Editing a minibinder against an Acinetobacter DUF2845 protein

The target is a DUF2845 domain-containing protein from Acinetobacter.

Target sequence: MKKLLAGLLLVTSFSVIAAETRSFRVGGDIVQVGDSVGSLVIKAGKPIHQQSYTVDTGNNTTISVTDYIYEVGNEIYTVTVREGRVSKITWERR

Starting binder: NHPPTPADREFERLAAAEFEKLAMKVNDELGPDLTAEQTLEAIRERADVAPSVERLARKFVAMGIEKYRARLAAQ

Backbone model:
């Protein structure tokens, strides 16, 4: 019941899990799941980072996916684009 | 103060394609004789444009109008 218990509780409190959302505000507009990648870039502007990767859709099929990273206030949004459309948005506190 | 990276080029390509699409849509709705400035203003009424894209918006809209008019002339 010593420092070890307090340290364990602290670790569980520090579990950073990216939250999923369907939309977020940037400037005077809203980026949302289903937006085209073109709509994303004109509304949100240049991302601070982007990274493309492949995902396995099963049965020997893979596709190319791009994450666009935006910093909005104290939050980092990861906007995942699949086949030209925003398919998922996650965020985490900086 | 830097040459464009591959990511910079992709960003500009995506923005240009979106403005082209919007310019063609606006010209279909409001008429083919709009200027680039009138077209851009109509686009701004439909969506806010991020500051980092605004400097290029007029160029991309003008390119879209040119493509639209070339398409009409070819029909």
């Amino acid at each position: 019941m010593k420092k070890l218990l307090a340290g364990l509780l602290l670790v569980t409190s520090f579990s950073v899990i990216a939250a999923e959302t369907r939309s977020f505000r940037v400037g005077g507009d809203i980026v949302q799941v289903g937006d085209s990648v073109g709509s994303l870039v004109i509304k949100a502007g240049k991302p601070i980072h982007q990274q493309s990767y492949t995902v396995d859709t099963g049965n020997n099929t893979t596709i190319s996916v791009t994450d666009y990273i935006y910093e909005v206030g104290n939050e980092i949004y990861t906007v995942t684009v699949r086949e030209g459309r925003v398919s998922k948005i996650t965020w985490e506190r900086r | 103060n830097h040459p464009p990276t591959p990511a910079d080029r992709e960003f500009e390509r995506l923005a240009a394609a979106e403005f082209e699409k919007l310019a063609m849509k606006v010209n279909d709705e409001l008429g083919p004789d709009l200027t680039a400035e009138q077209t851009l203003e109509a686009i701004r009424e439909r969506a806010d444009v991020a500051p980092s894209v605004e400097r290029l918006a007029r160029k991309f809209v003008a390119m879209g109008i040119e493509k639209y008019r070339a398409r009409l002339a070819a029909q």

Every structure and outcome here is computed, with each verdict resting on a predicted interface score and not on an experiment.

Step 1. What does E10D do in the binder's first helix? Result: It is predicted to be harmless. Glutamate and the shorter aspartate both just graze target Q50 and Y68, so the extra length seems to matter little. The starting design remains the baseline, the best design so far, on which each new edit is made.

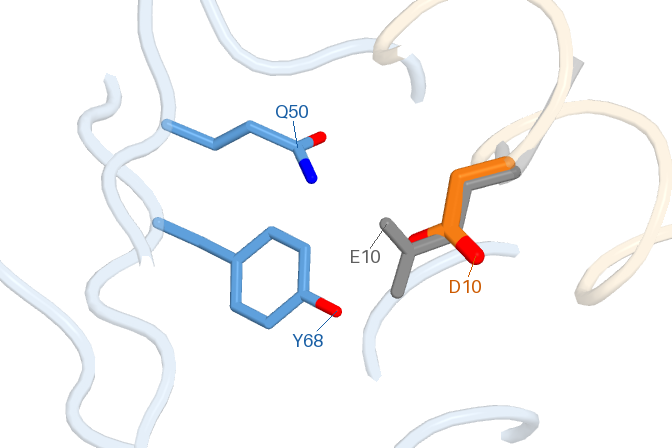
E10D near target Q50 and Y68, with the old side chain gray, the new one orange and target residues blue. Each close-up shows one of several predicted models, with close polar atoms joined by dashes; the text goes by what most predictions agree on, which may be fewer bonds.

Step 2. How does A7L+V53K fare? Result: It badly underperforms in silico. In the baseline, binder A7 rests against target Q50 and binder V53 against target I42, but the variant cannot be placed reliably. A charged lysine may suit the nonpolar I42 poorly, though either edit could be responsible.

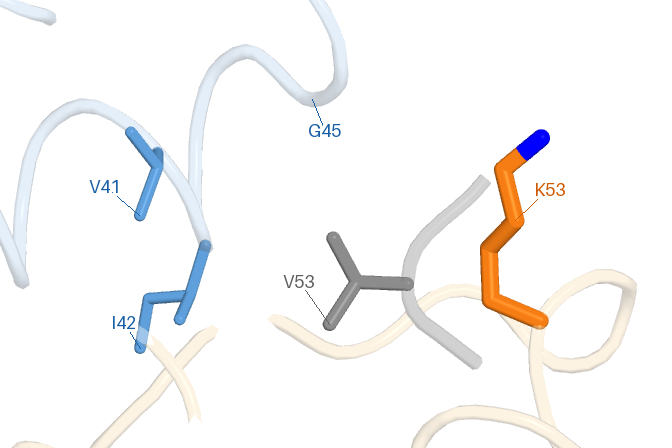
V53K overlaid on the baseline pose, with target V41, I42 and G45.

Step 3. What happens with F11S+L14M, both in helix 1? Result: The modelled interaction gets much weaker. Binder F11 normally covers target V41, G45 and K46, while binder L14 meets target V37 and V41. The variant has no dependable binding mode, plausibly because a small, polar serine cannot replace the ring, although the methionine may contribute.

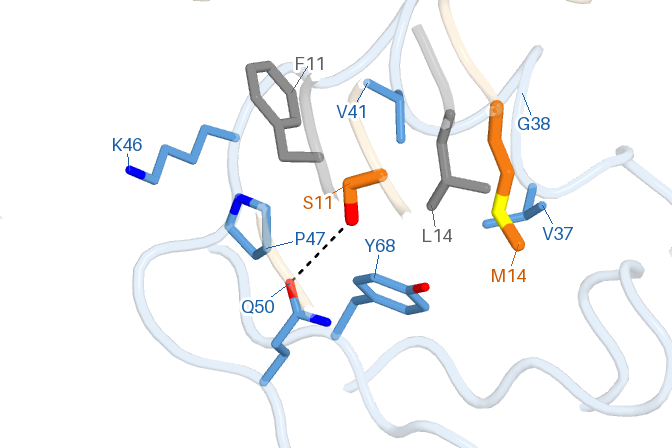
F11S+L14M with target V37, G38, V41, K46, P47, Q50 and Y68.

Step 4. And F11D+V53L? Result: The pair is far inferior by the score. Both edits alter residues that lie against the target's V41 and I42 patch, and no trustworthy complex emerges. Burying an aspartate there is probably costly, but the leucine's effect cannot be separated out.

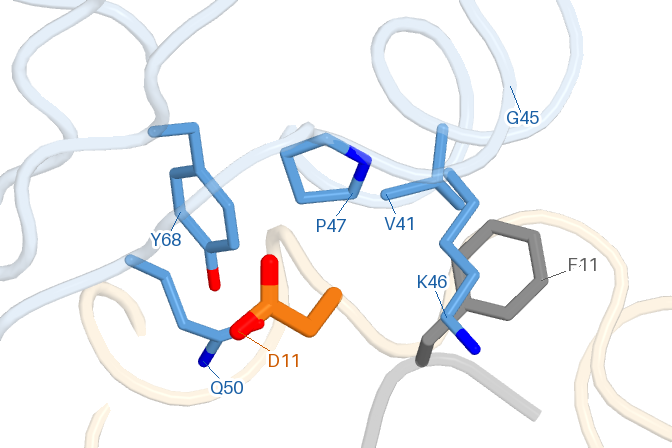
F11D overlaid on the baseline pose, with target V41, G45, K46, P47, Q50 and Y68.

Step 5. What about E10I? Result: This edit is predicted to be harmful. The binder's glutamate only brushes target Q50 and Y68, yet with isoleucine the docking becomes uncertain. Since aspartate is tolerated, this edge position may prefer an acidic or polar side chain.

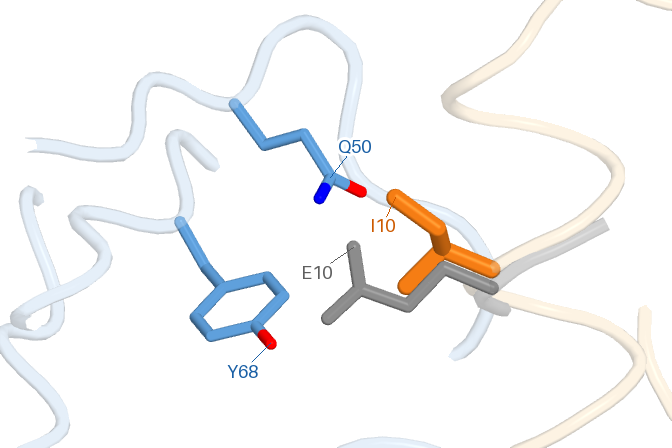
E10I beside target Q50 and Y68.

Step 6. How does K21R+I43V, in helices 1 and 2, compare? Result: It is about level with the baseline and is not kept. Binder position 21 loses its faint touch on target S36, and binder position 43 makes no lasting contact either way. Hydrogen bonds from binder D48 to target D29 and from binder S52 to target K46 also disappear, suggesting that neither is essential.

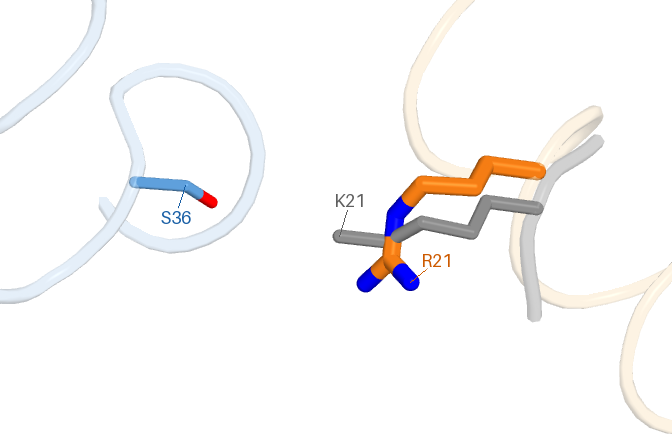
K21R beside target S36.

Step 7. What does the bulkier side chain of A7I do? Result: The modelled interaction hardly changes, and the baseline stands. Alanine meets only target Q50, whereas isoleucine also reaches target K46 and H49. More contact does not automatically make a better design.

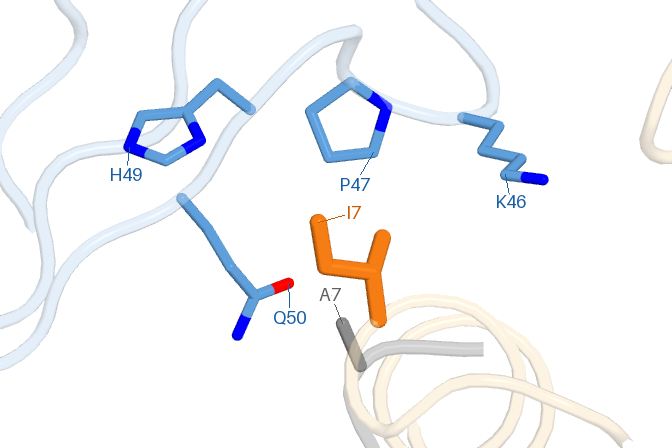
A7I with target K46, P47, H49 and Q50.

Step 8. What follows from V53M in helix 3? Result: It outperforms the baseline in silico by a wide margin and replaces it. Methionine keeps valine's contact with target I42 and extends to G45, so a long, flexible, nonpolar chain seems to fit this surface better. Binder F11 now also reaches target P47, and binder D48 settles against target D29 and K43. The two hydrogen bonds lost in step 6 vanish here too.

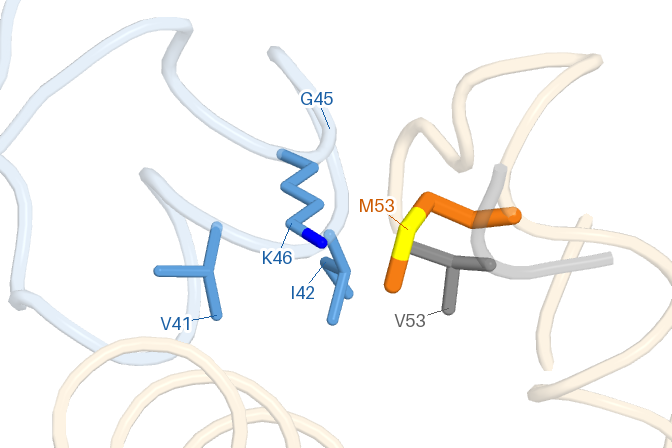
V53M with target V41, I42, G45 and K46.

Step 9. Where does A7E+F11A land? Result: It is predicted to be very harmful. Alanine removes the ring that spans target V41, G45, K46 and P47, glutamate adds a charge beside target Q50, and the binder's placement becomes unreliable. The missing ring is the likelier cause, though it is not tested alone.

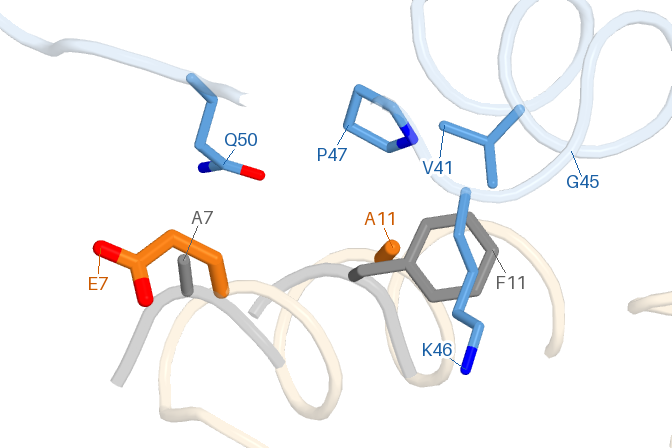
A7E+F11A with target V41, G45, K46, P47 and Q50.

Step 10. What is the effect of E18Y+A50M? Result: By the score, it is far inferior. In the baseline, binder E18 lies on target G38 and I42, while binder loop residue A50 touches target K43 and shares a backbone hydrogen bond with I42. The variant finds no convincing fit, perhaps because larger side chains crowd this close approach.

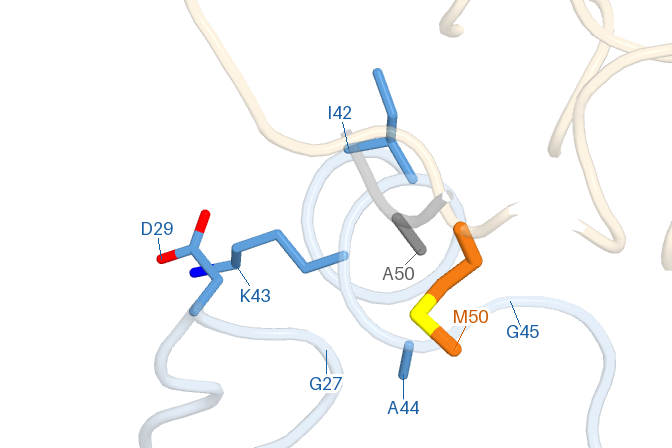
A50M with target G27, D29, I42, K43, A44 and G45.

Step 11. What if D48R reverses a charge in the same loop? Result: The modelled interaction weakens sharply. The binder's aspartate sits near the equally negative target D29. Arginine forms a salt bridge with it and still lies against target D29 and K43. That looks favorable, so the contacts do not explain the loss, although arginine does bring a positive charge near K43.

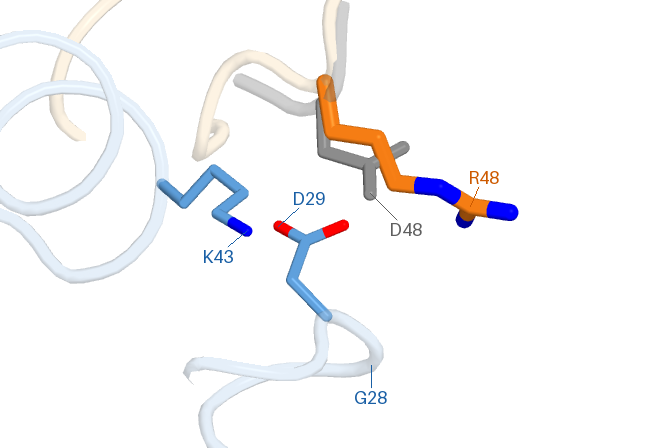
D48R with target G28, D29 and K43.

Step 12. How about D48A+S52A? Result: This pair heavily underperforms in silico. Binder A48 keeps the contacts with target D29 and K43 without the like-charge pairing, and binder position 52 loses only a glancing touch on target G45. These small changes do not account for so large a drop.

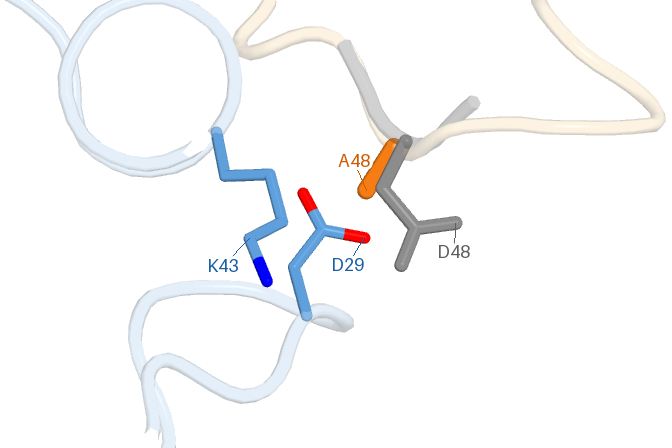
D48A with target D29 and K43.

Step 13. What comes of K21R+D33G? Result: It is superior by the score and becomes the baseline. Neither binder position holds a stable target contact before or after, so the interface offers no explanation. Glycine might ease the loop at position 33, but neither edit is isolated.

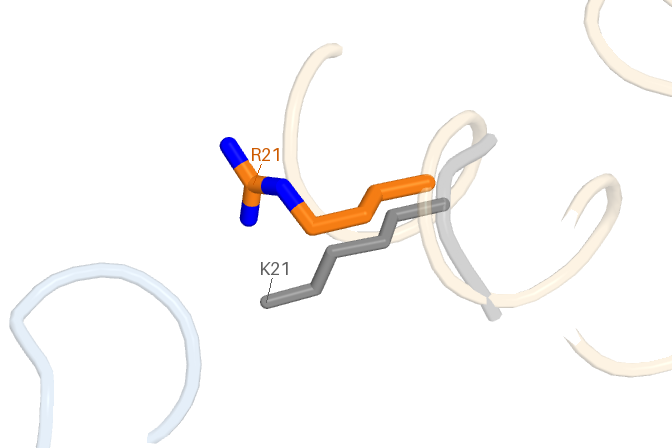
K21R, with no target residue close enough to draw.

Step 14. How does F11L perform? Result: It is predicted to be strongly harmful. Leucine retains target V41, K46 and P47 but trades G45 for Y68, and the binder's D48 and A50 lose contact with target K43. This single edit suggests that being hydrophobic is not enough: the broad, flat ring probably helps seat the binder.

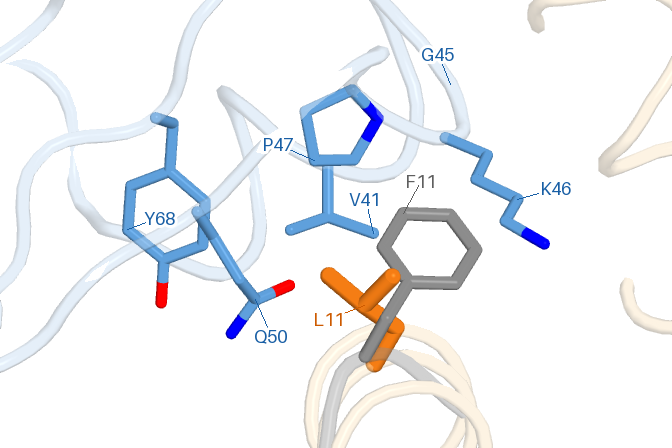
F11L with target V41, G45, K46, P47, Q50 and Y68.

Step 15. What does D48G+A62P bring? Result: The modelled interaction gets stronger, and both edits join the baseline. Binder G48 only skims target D29, I42 and K43, binder A50 lets go of K43, and position 62 in helix 3 still has no stable contact. The arginine and alanine variants also remove the negative charge at 48 yet fare badly, so glycine's backbone freedom may matter more. The proline could also be responsible.

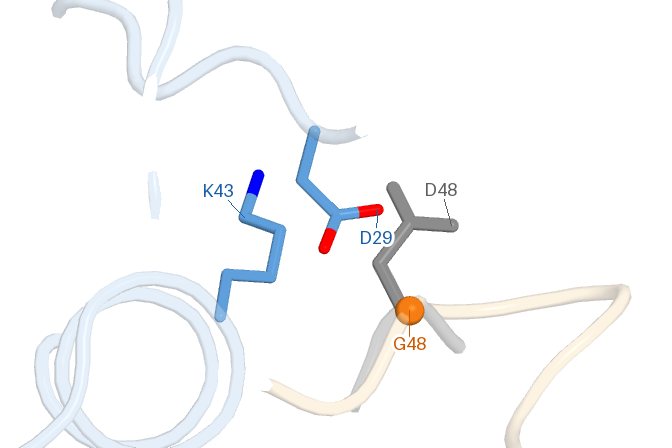
D48G with target D29 and K43.

Step 16. How does A7H+V49L rank? Result: The pair is predicted to be harmless, but it is not carried forward. Histidine adds a hydrogen bond to target Q50, binder position 49 stays in light contact with target D29 and I42, and binder A50 regains target K43. As in step 7, extra contact brings no clear gain.

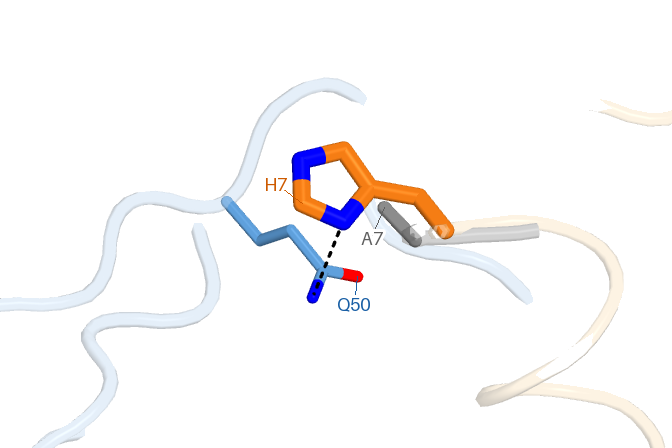
A7H beside target Q50.

Step 17. What happens with E18T+M53I? Result: The variant is markedly inferior by the score. Threonine still meets target G38 and I42, and isoleucine adds target V41 and K46 to I42 and G45. Binder L22 also reaches target I42, and binder S52 recovers its hydrogen bond to the K46 backbone. The contacts leave the drop unexplained, though both new residues are beta-branched, which helices tend to disfavor.

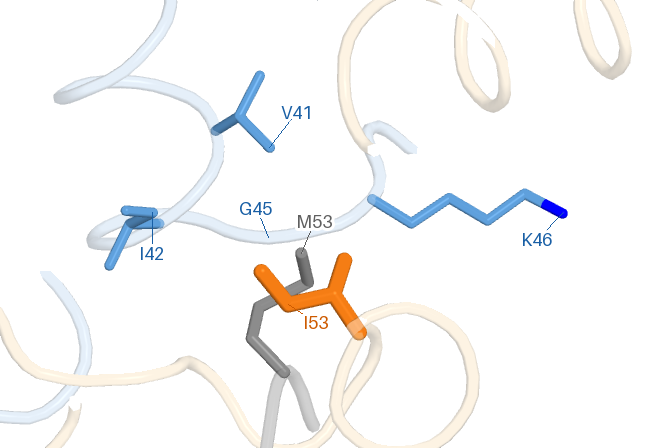
M53I with target V41, I42, G45 and K46.

Step 18. What does A47Y do in helix 2? Result: It roughly ties in silico, leaving the baseline in place. Alanine grazes target I42 and K43, and tyrosine only K43, so the ring appears to find little to engage.

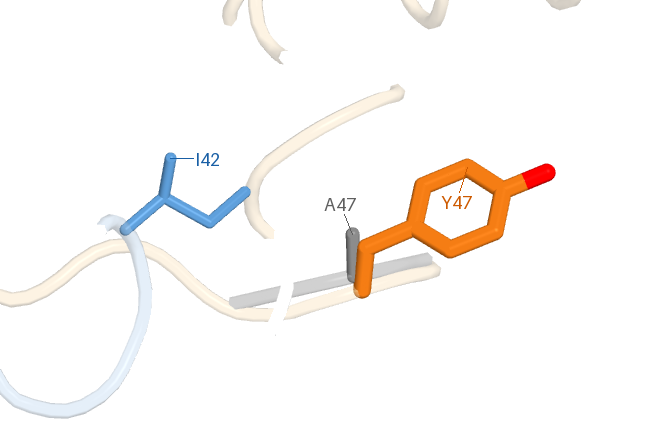
A47Y beside target I42.

The best design overall carries K21R+D33G+D48G+V53M+A62P. It far outperforms the start in silico, and its interface is predicted with confidence.

Final binder: NHPPTPADREFERLAAAEFERLAMKVNDELGPGLTAEQTLEAIRERAGVAPSMERLARKFVPMGIEKYRARLAAQ

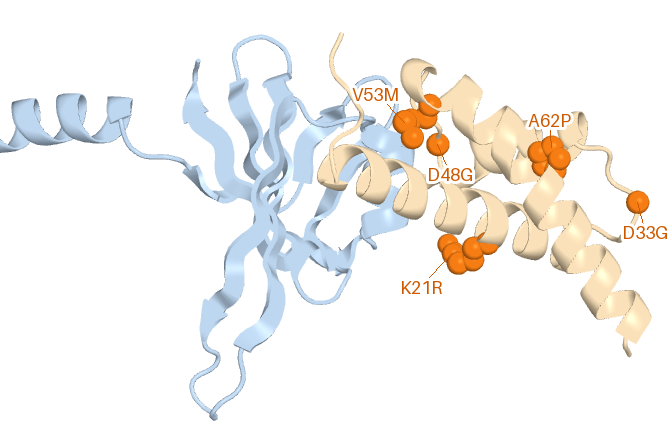
The final complex, with the target pale blue, the binder pale orange and side chains that differ from the start as orange spheres.

The predictions favor a binder that covers the target's surface from V37 to P47 with well-fitted, mostly nonpolar side chains. Target I42 is the hub: binder E18, F19 and M53 lie against it, and binder A50 hydrogen-bonds to its backbone. The clearest preferences are phenylalanine over leucine at binder position 11 and methionine over valine at 53. Around that core, binder L14 covers target V37, and binder D8 forms a salt bridge with target K46, though D8 is never varied.

At the edges, the predictions tolerate alanine, isoleucine or histidine at binder position 7, and prefer an acidic residue to isoleucine at 10. Loop glycines at 33 and 48 appear in favored designs, each introduced with another edit. The predictions argue against removing the F11 ring or putting arginine at 48 and, on paired evidence only, against replacing E18, enlarging A50 or combining alanines at 48 and 52. An added contact or salt bridge is not by itself a reason to expect tighter binding.